Designing a nanobody against a synthetic CTLA-4-binding protein

Target, a synthetic CTLA-4 binder: SGSGNNLEEEVHKLLWELSEIYHHHDHEASHEALRRALEVLKQLLEHNNLEQAVTLVSIAVHVAVRVNDEHVIRELRHFLRRLLKQVKEHNNNKLALLVMSVKMQLDRT

Starting nanobody, numbered sequentially along the chain: QVQLQESGGGLVQAGGSLRLSCAASGNVDTIVATGWYRQAPGKEREFVAAIFFNGDTHYADSVKGRFTISRDNAKNTVYLQMNSLKPEDTAVYYCASNFGEYWGQGTQVTVSS

All structures and binding effects here are model predictions, not experimental findings.

1. Problem: The nanobody's Thr30, on the target's Ser101, changes to Asn, and Phe99, on the target's Tyr22, Ser58, Ile59 and His62, changes to Ala. Would predicted binding be weaker than for the parent sequence, the best design so far? Solution: Yes, far weaker, with no reliable pose. Losing the ring may matter, but the changes are not tested separately. The parent sequence stays until a step improves on it.

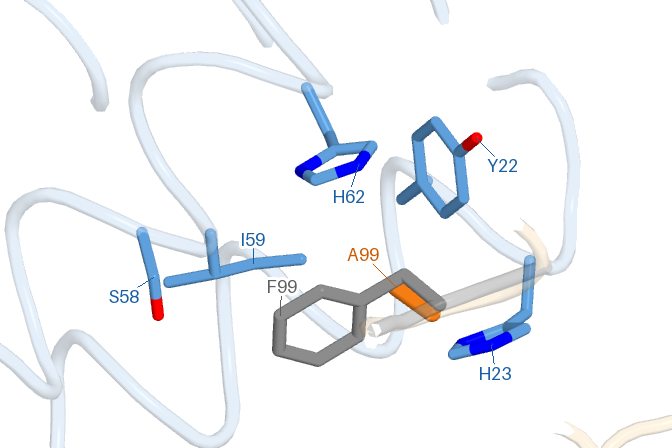
Phe99 to Ala on the parent's pose, with the old side chain gray, the new orange, and target residues including Tyr22 and Ile59 blue. These views use one predicted model apiece and draw its polar contacts as dashes; the text goes by what most predictions agree on, which may be fewer bonds.

2. Problem: CDR1's Asp29 grazes the target's Leu97 and Leu98. Is Asp29 to Glu a predicted upgrade? Solution: No, it's a sideways move. The longer acid rests on target Leu97, apparently adding little.

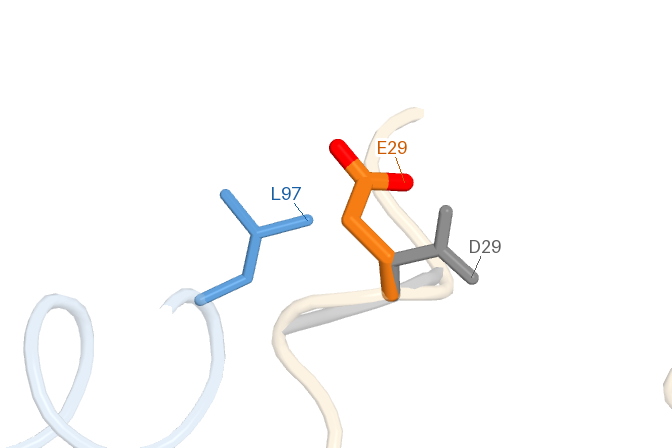
Asp29 to Glu, with target Leu97.

3. Problem: CDR2's Phe52 lies against the target's Thr55. Does Phe52 to Lys diminish modelled binding? Solution: Yes, greatly, and no dependable pose emerges. A flexible, charged chain probably cannot replace the ring's nonpolar surface.

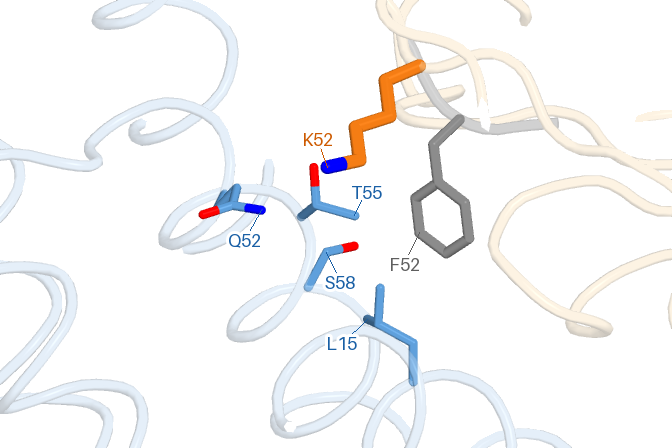
Phe52 to Lys, with target Leu15 and Thr55.

4. Problem: Asp29, beside the target's Leu97 and Leu98, changes to Met. CDR3's Phe99, whose backbone hydrogen-bonds to target Tyr22, changes to Leu. Should this pair be avoided? Solution: Not necessarily; it's neutral in the prediction. Met29 meets the target's Lys94, while Leu99 touches its Tyr22, His23 and Ile59 without the hydrogen bond. Leucine may supply enough nonpolar bulk, although Met29 could be offsetting a loss.

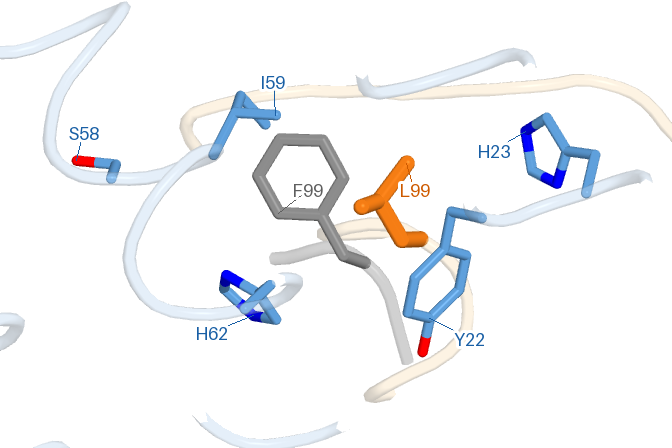
Phe99 to Leu, with target Tyr22, His23 and Ile59.

5. Problem: Would changing Phe52, on the target's Thr55, to Gln weaken predicted binding? Solution: Yes, by a wide margin. Gln52 touches and hydrogen-bonds to that threonine, but Thr30 and Phe99 lose their backbone bonds to the target. One polar bond seems poor compensation for the ring.

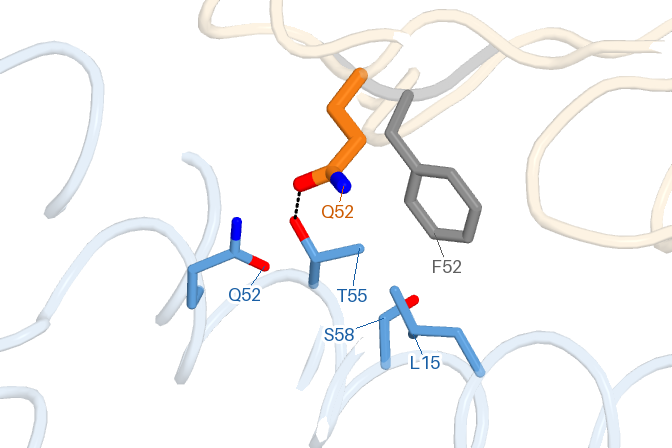
Phe52 to Gln, with target Leu15 and Thr55.

6. Problem: Is Phe52 to Ile, at the same contact with target Thr55, an upgrade? Solution: No, it's a predicted downgrade, though milder than Lys or Gln. Ile52 keeps the contact, but neighboring Phe53 loses its own with that threonine. Nonpolar character probably helps, with the flat ring fitting better than a branched chain.

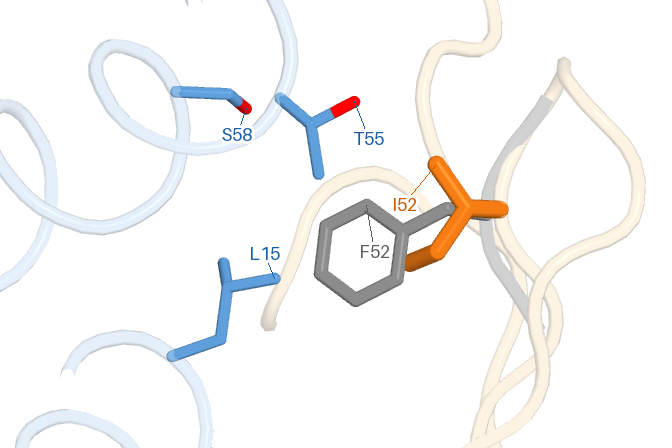
Phe52 to Ile, with target Leu15 and Thr55.

7. Problem: CDR2's Phe53 nestles among the target's Glu51, Val54, Thr55, Leu95 and Leu98. Does Phe53 to Asp diminish computed binding? Solution: Yes, severely, leaving no trustworthy pose. A short acid likely suits neither this largely hydrophobic patch nor the negative charge of target Glu51.

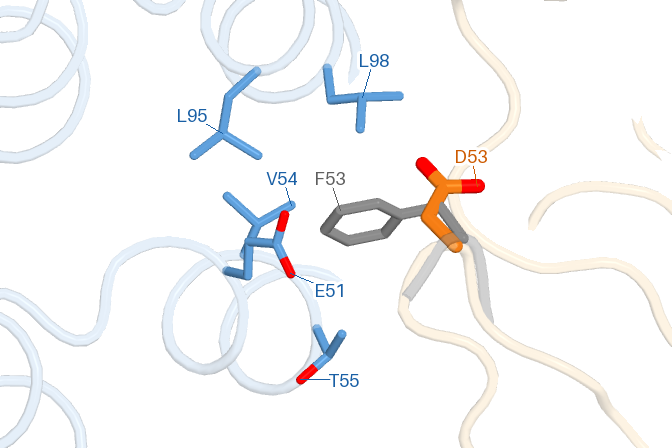
Phe53 to Asp on the parent's pose, with target Glu51, Val54 and Leu98.

8. Problem: Phe99 covers the target's Tyr22, Ser58, Ile59 and His62. Should Phe99 to Gly be avoided? Solution: Yes, predicted binding drops sharply and the pose is uncertain. Glycine presumably leaves that surface bare and loosens CDR3.

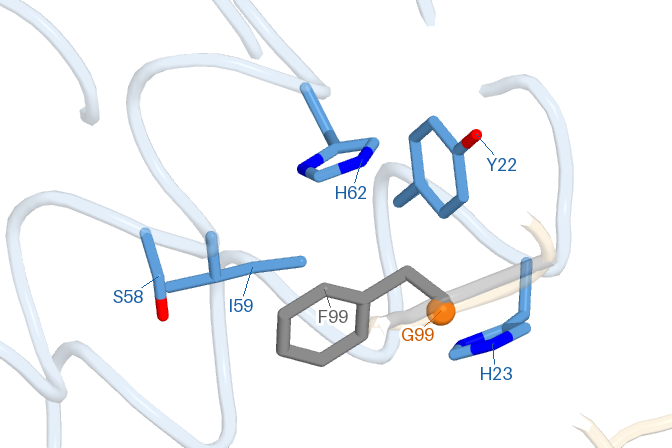
Phe99 to Gly on the parent's pose, with target Tyr22, Ile59 and His62.

9. Problem: CDR2's Asp56 hydrogen-bonds to the target's His12. Would the Asp56 to Ser variant be expected to bind less well? Solution: No, it is predicted to bind better, and becomes the parent sequence. Ser56 gives up the bond and only brushes target Leu15, while the nanobody's Asn54 gains a hydrogen bond to target Thr55. A small, neutral residue may let the loop settle, though hydrogen bonds are also lost elsewhere.

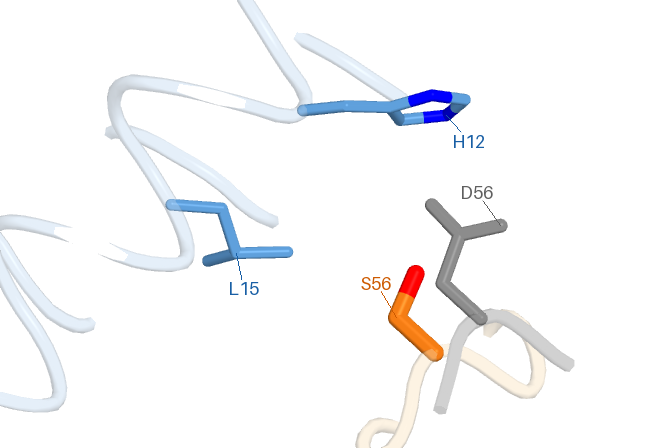
Asp56 to Ser, with target His12 and Leu15.

10. Problem: Phe52, now on the target's Leu15 and Thr55, changes to Ser, and Phe53, in the patch around target Val54, changes to Asp. Is this an upgrade? Solution: No, it's a steep predicted downgrade with no reliable pose. Asp53 was already damaging alone, so the share due to Ser52 is unknown.

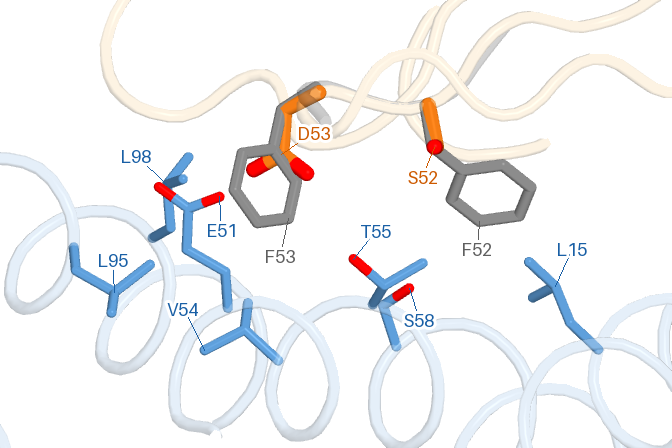
Phe52 to Ser and Phe53 to Asp on the parent's pose, with target Leu15, Val54 and Thr55.

11. Problem: Phe52 and Asn54 both touch the target's Thr55. Do Phe52 to Asn and Asn54 to Glu together diminish modelled binding? Solution: Yes, greatly. Asn52 still touches the threonine, but Glu54 trades its predecessor's hydrogen bond for a place against target Glu51. Charge repulsion, the missing ring or both could be responsible.

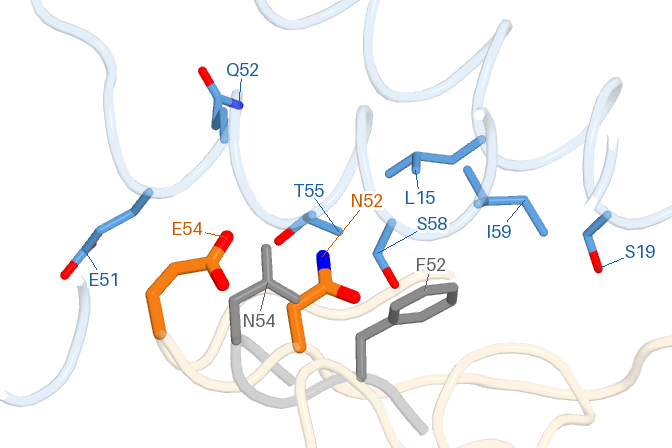
Phe52 to Asn and Asn54 to Glu, with target Glu51 and Thr55.

12. Problem: Phe52 and Phe53 together span the target's Leu15, Thr55 and the patch around Val54. Should changing both to Leu be avoided? Solution: Yes, predicted binding falls steeply, and no convincing pose remains. Both residues stay hydrophobic, which suggests that ring size or shape matters at one position at least.

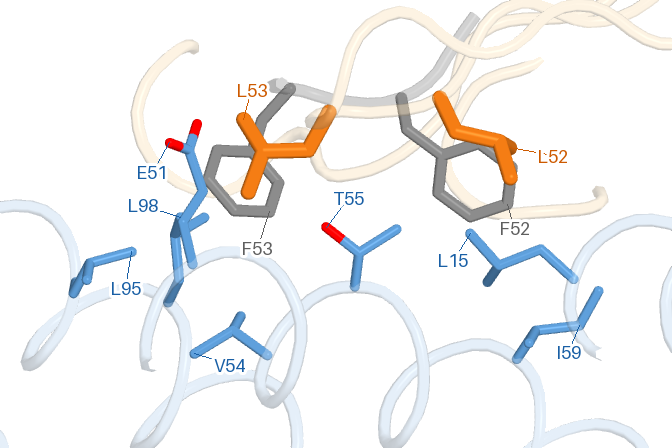
Phe52 and Phe53 to Leu, with target Leu15, Thr55 and Leu98.

13. Problem: CDR1's Val32, on the target's Ser58 and Leu98, changes to Ile. CDR2's His58, which touches the target's Trp16 and Ser19 and hydrogen-bonds to its Glu20, changes to Leu. Would predicted binding be weaker? Solution: No, stronger, and both changes join the parent sequence. Ile32 keeps the same partners, while Leu58 lies on the target's Leu15 and Trp16. Better hydrophobic coverage plausibly outweighs the lost bond, but neither change can be credited alone.

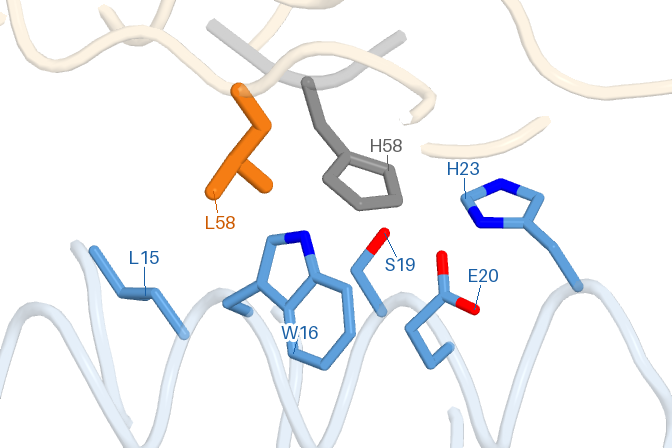
His58 to Leu, with target Leu15, Trp16 and Glu20.

14. Problem: CDR1's Ile31, grazing target Leu98, changes to Arg, and Phe99, on the target's Tyr22, Ile59 and His62, changes to Glu. Is this an upgrade? Solution: No, it's a large predicted downgrade. The nanobody docks differently, with Glu99 on target Trp16 and Arg31 lacking a steady partner. Charge probably suits the former Phe99 site poorly, though Arg31 may contribute.

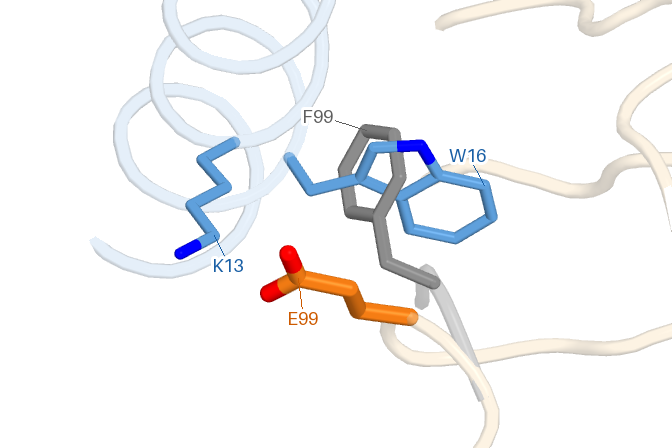
Phe99 to Glu, with the parent laid onto the variant's pose beside target Lys13 and Trp16.

15. Problem: Does changing only Phe52, on target Thr55, to Asn diminish computed binding? Solution: Yes, greatly. Asn52 hydrogen-bonds to the threonine, but Asn54 loses its bond there, and framework Tyr37 and Phe47 lose interactions with target His23. The ring may help seat the wider interface.

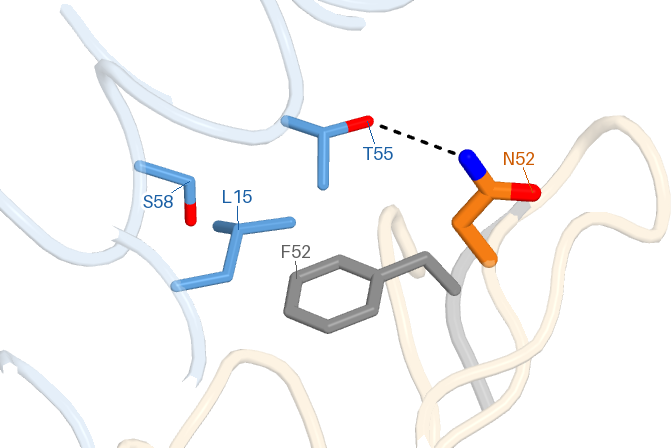
Phe52 to Asn, with target Leu15 and Thr55.

16. Problem: CDR1's Ala33 has no steady contact with the target. Should Ala33 to Arg be avoided? Solution: No, it boosts predicted binding and enters the parent sequence. Arg33 just reaches target His23, and Asn54 settles against target Thr55. These small contacts do not clearly explain the gain.

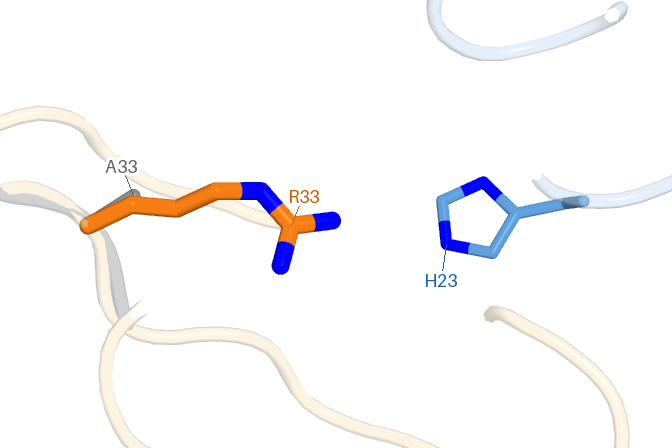
Ala33 to Arg, with target His23.

17. Problem: CDR2's Tyr59 brushes the target's Trp16. Would Tyr59 to Phe weaken predicted binding? Solution: No, it stays about the same, so Tyr59 remains. The light contact persists, and CDR1 gains contacts with the target's Ser101 and Val102. The hydroxyl appears to matter little.

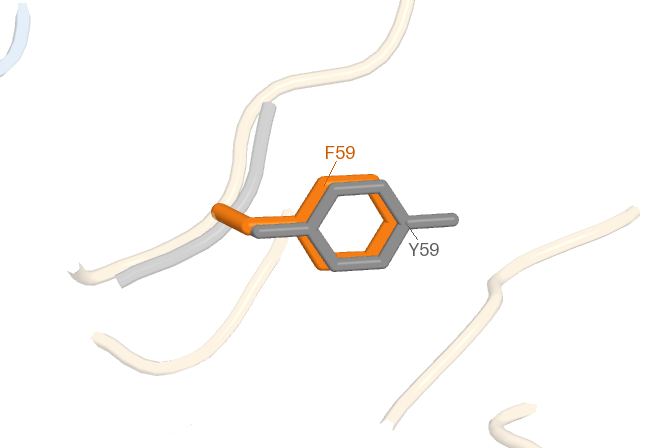
Tyr59 to Phe, with no target residue close enough to draw.

18. Problem: CDR2's Thr57 lightly touches the target's His12. Is Thr57 to Gln a predicted upgrade? Solution: No, it's a sideways move. Gln57 finds no lasting partner, suggesting a peripheral position.

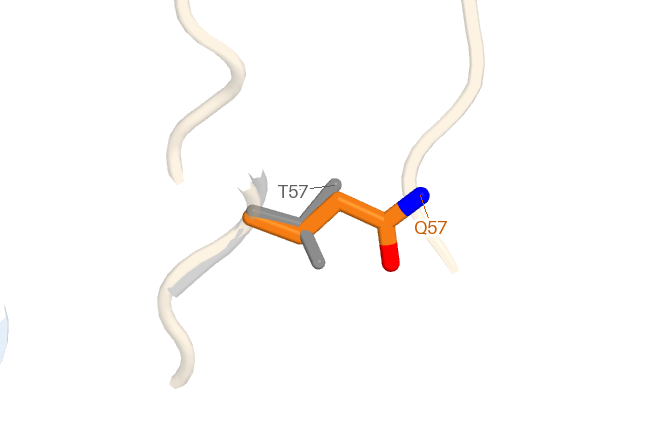
Thr57 to Gln, with no target residue close enough to draw.

19. Problem: Phe53, in the patch around target Val54, changes to Val, and Phe99, on the target's Tyr22, Ser58, Ile59 and His62, changes to Ile. Is modelled binding diminished? Solution: Yes, greatly. Val53 only skims the target's Glu51, Thr55 and Leu98. Ile99 retains most of its partners but loses the backbone bond. An underfilled patch at position 53 is a likely cause, though untested alone.

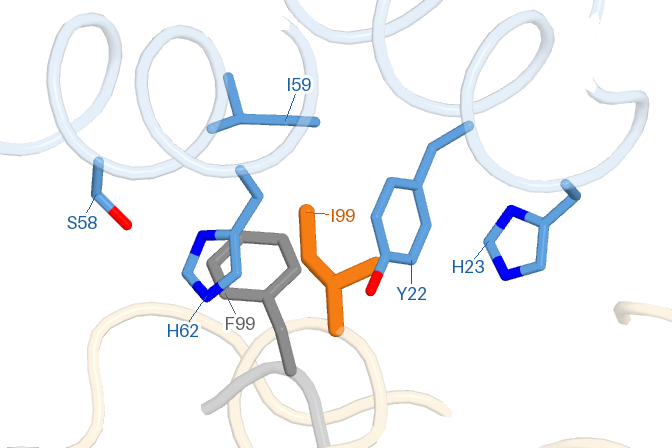
Phe99 to Ile, with target Tyr22, Ile59 and His62.

The best design comes from step 16 and carries Val32 to Ile, Ala33 to Arg, Asp56 to Ser and His58 to Leu. It has a confidently modelled interface and is predicted to bind far better than the start.

Final nanobody: QVQLQESGGGLVQAGGSLRLSCAASGNVDTIIRTGWYRQAPGKEREFVAAIFFNGSTLYADSVKGRFTISRDNAKNTVYLQMNSLKPEDTAVYYCASNFGEYWGQGTQVTVSS

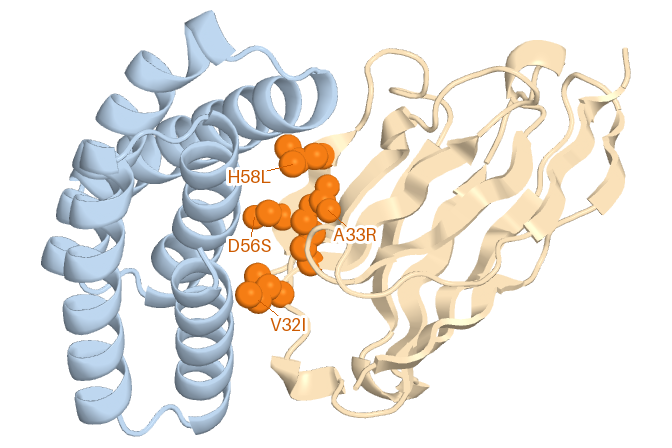
The final complex, with the target pale blue, the nanobody pale orange and the changed side chains as orange spheres.

Against this helical target, the predictions favor three phenylalanines on the nanobody: Phe52 on the target's Thr55, Phe53 among its Val54, Leu95 and Leu98, and Phe99 across its Tyr22, Ile59 and His62. Around these, they favor nonpolar Ile32 and Leu58 as a pair, small neutral Ser56 and, for unclear reasons, Arg33. Supporting hydrogen bonds run from the nanobody's Tyr37, Asn54 and Glu101 to the target's His23, Thr55 and Gln105, respectively, and Asp29 forms a salt bridge with target Lys94. Positions 29, 57 and 59 tolerate the replacements tried.

The predictions argue against small, polar or charged residues in place of the three rings, even when a new hydrogen bond forms. Aliphatic replacements are also risky: only Leu99, alongside Met29, preserves predicted binding.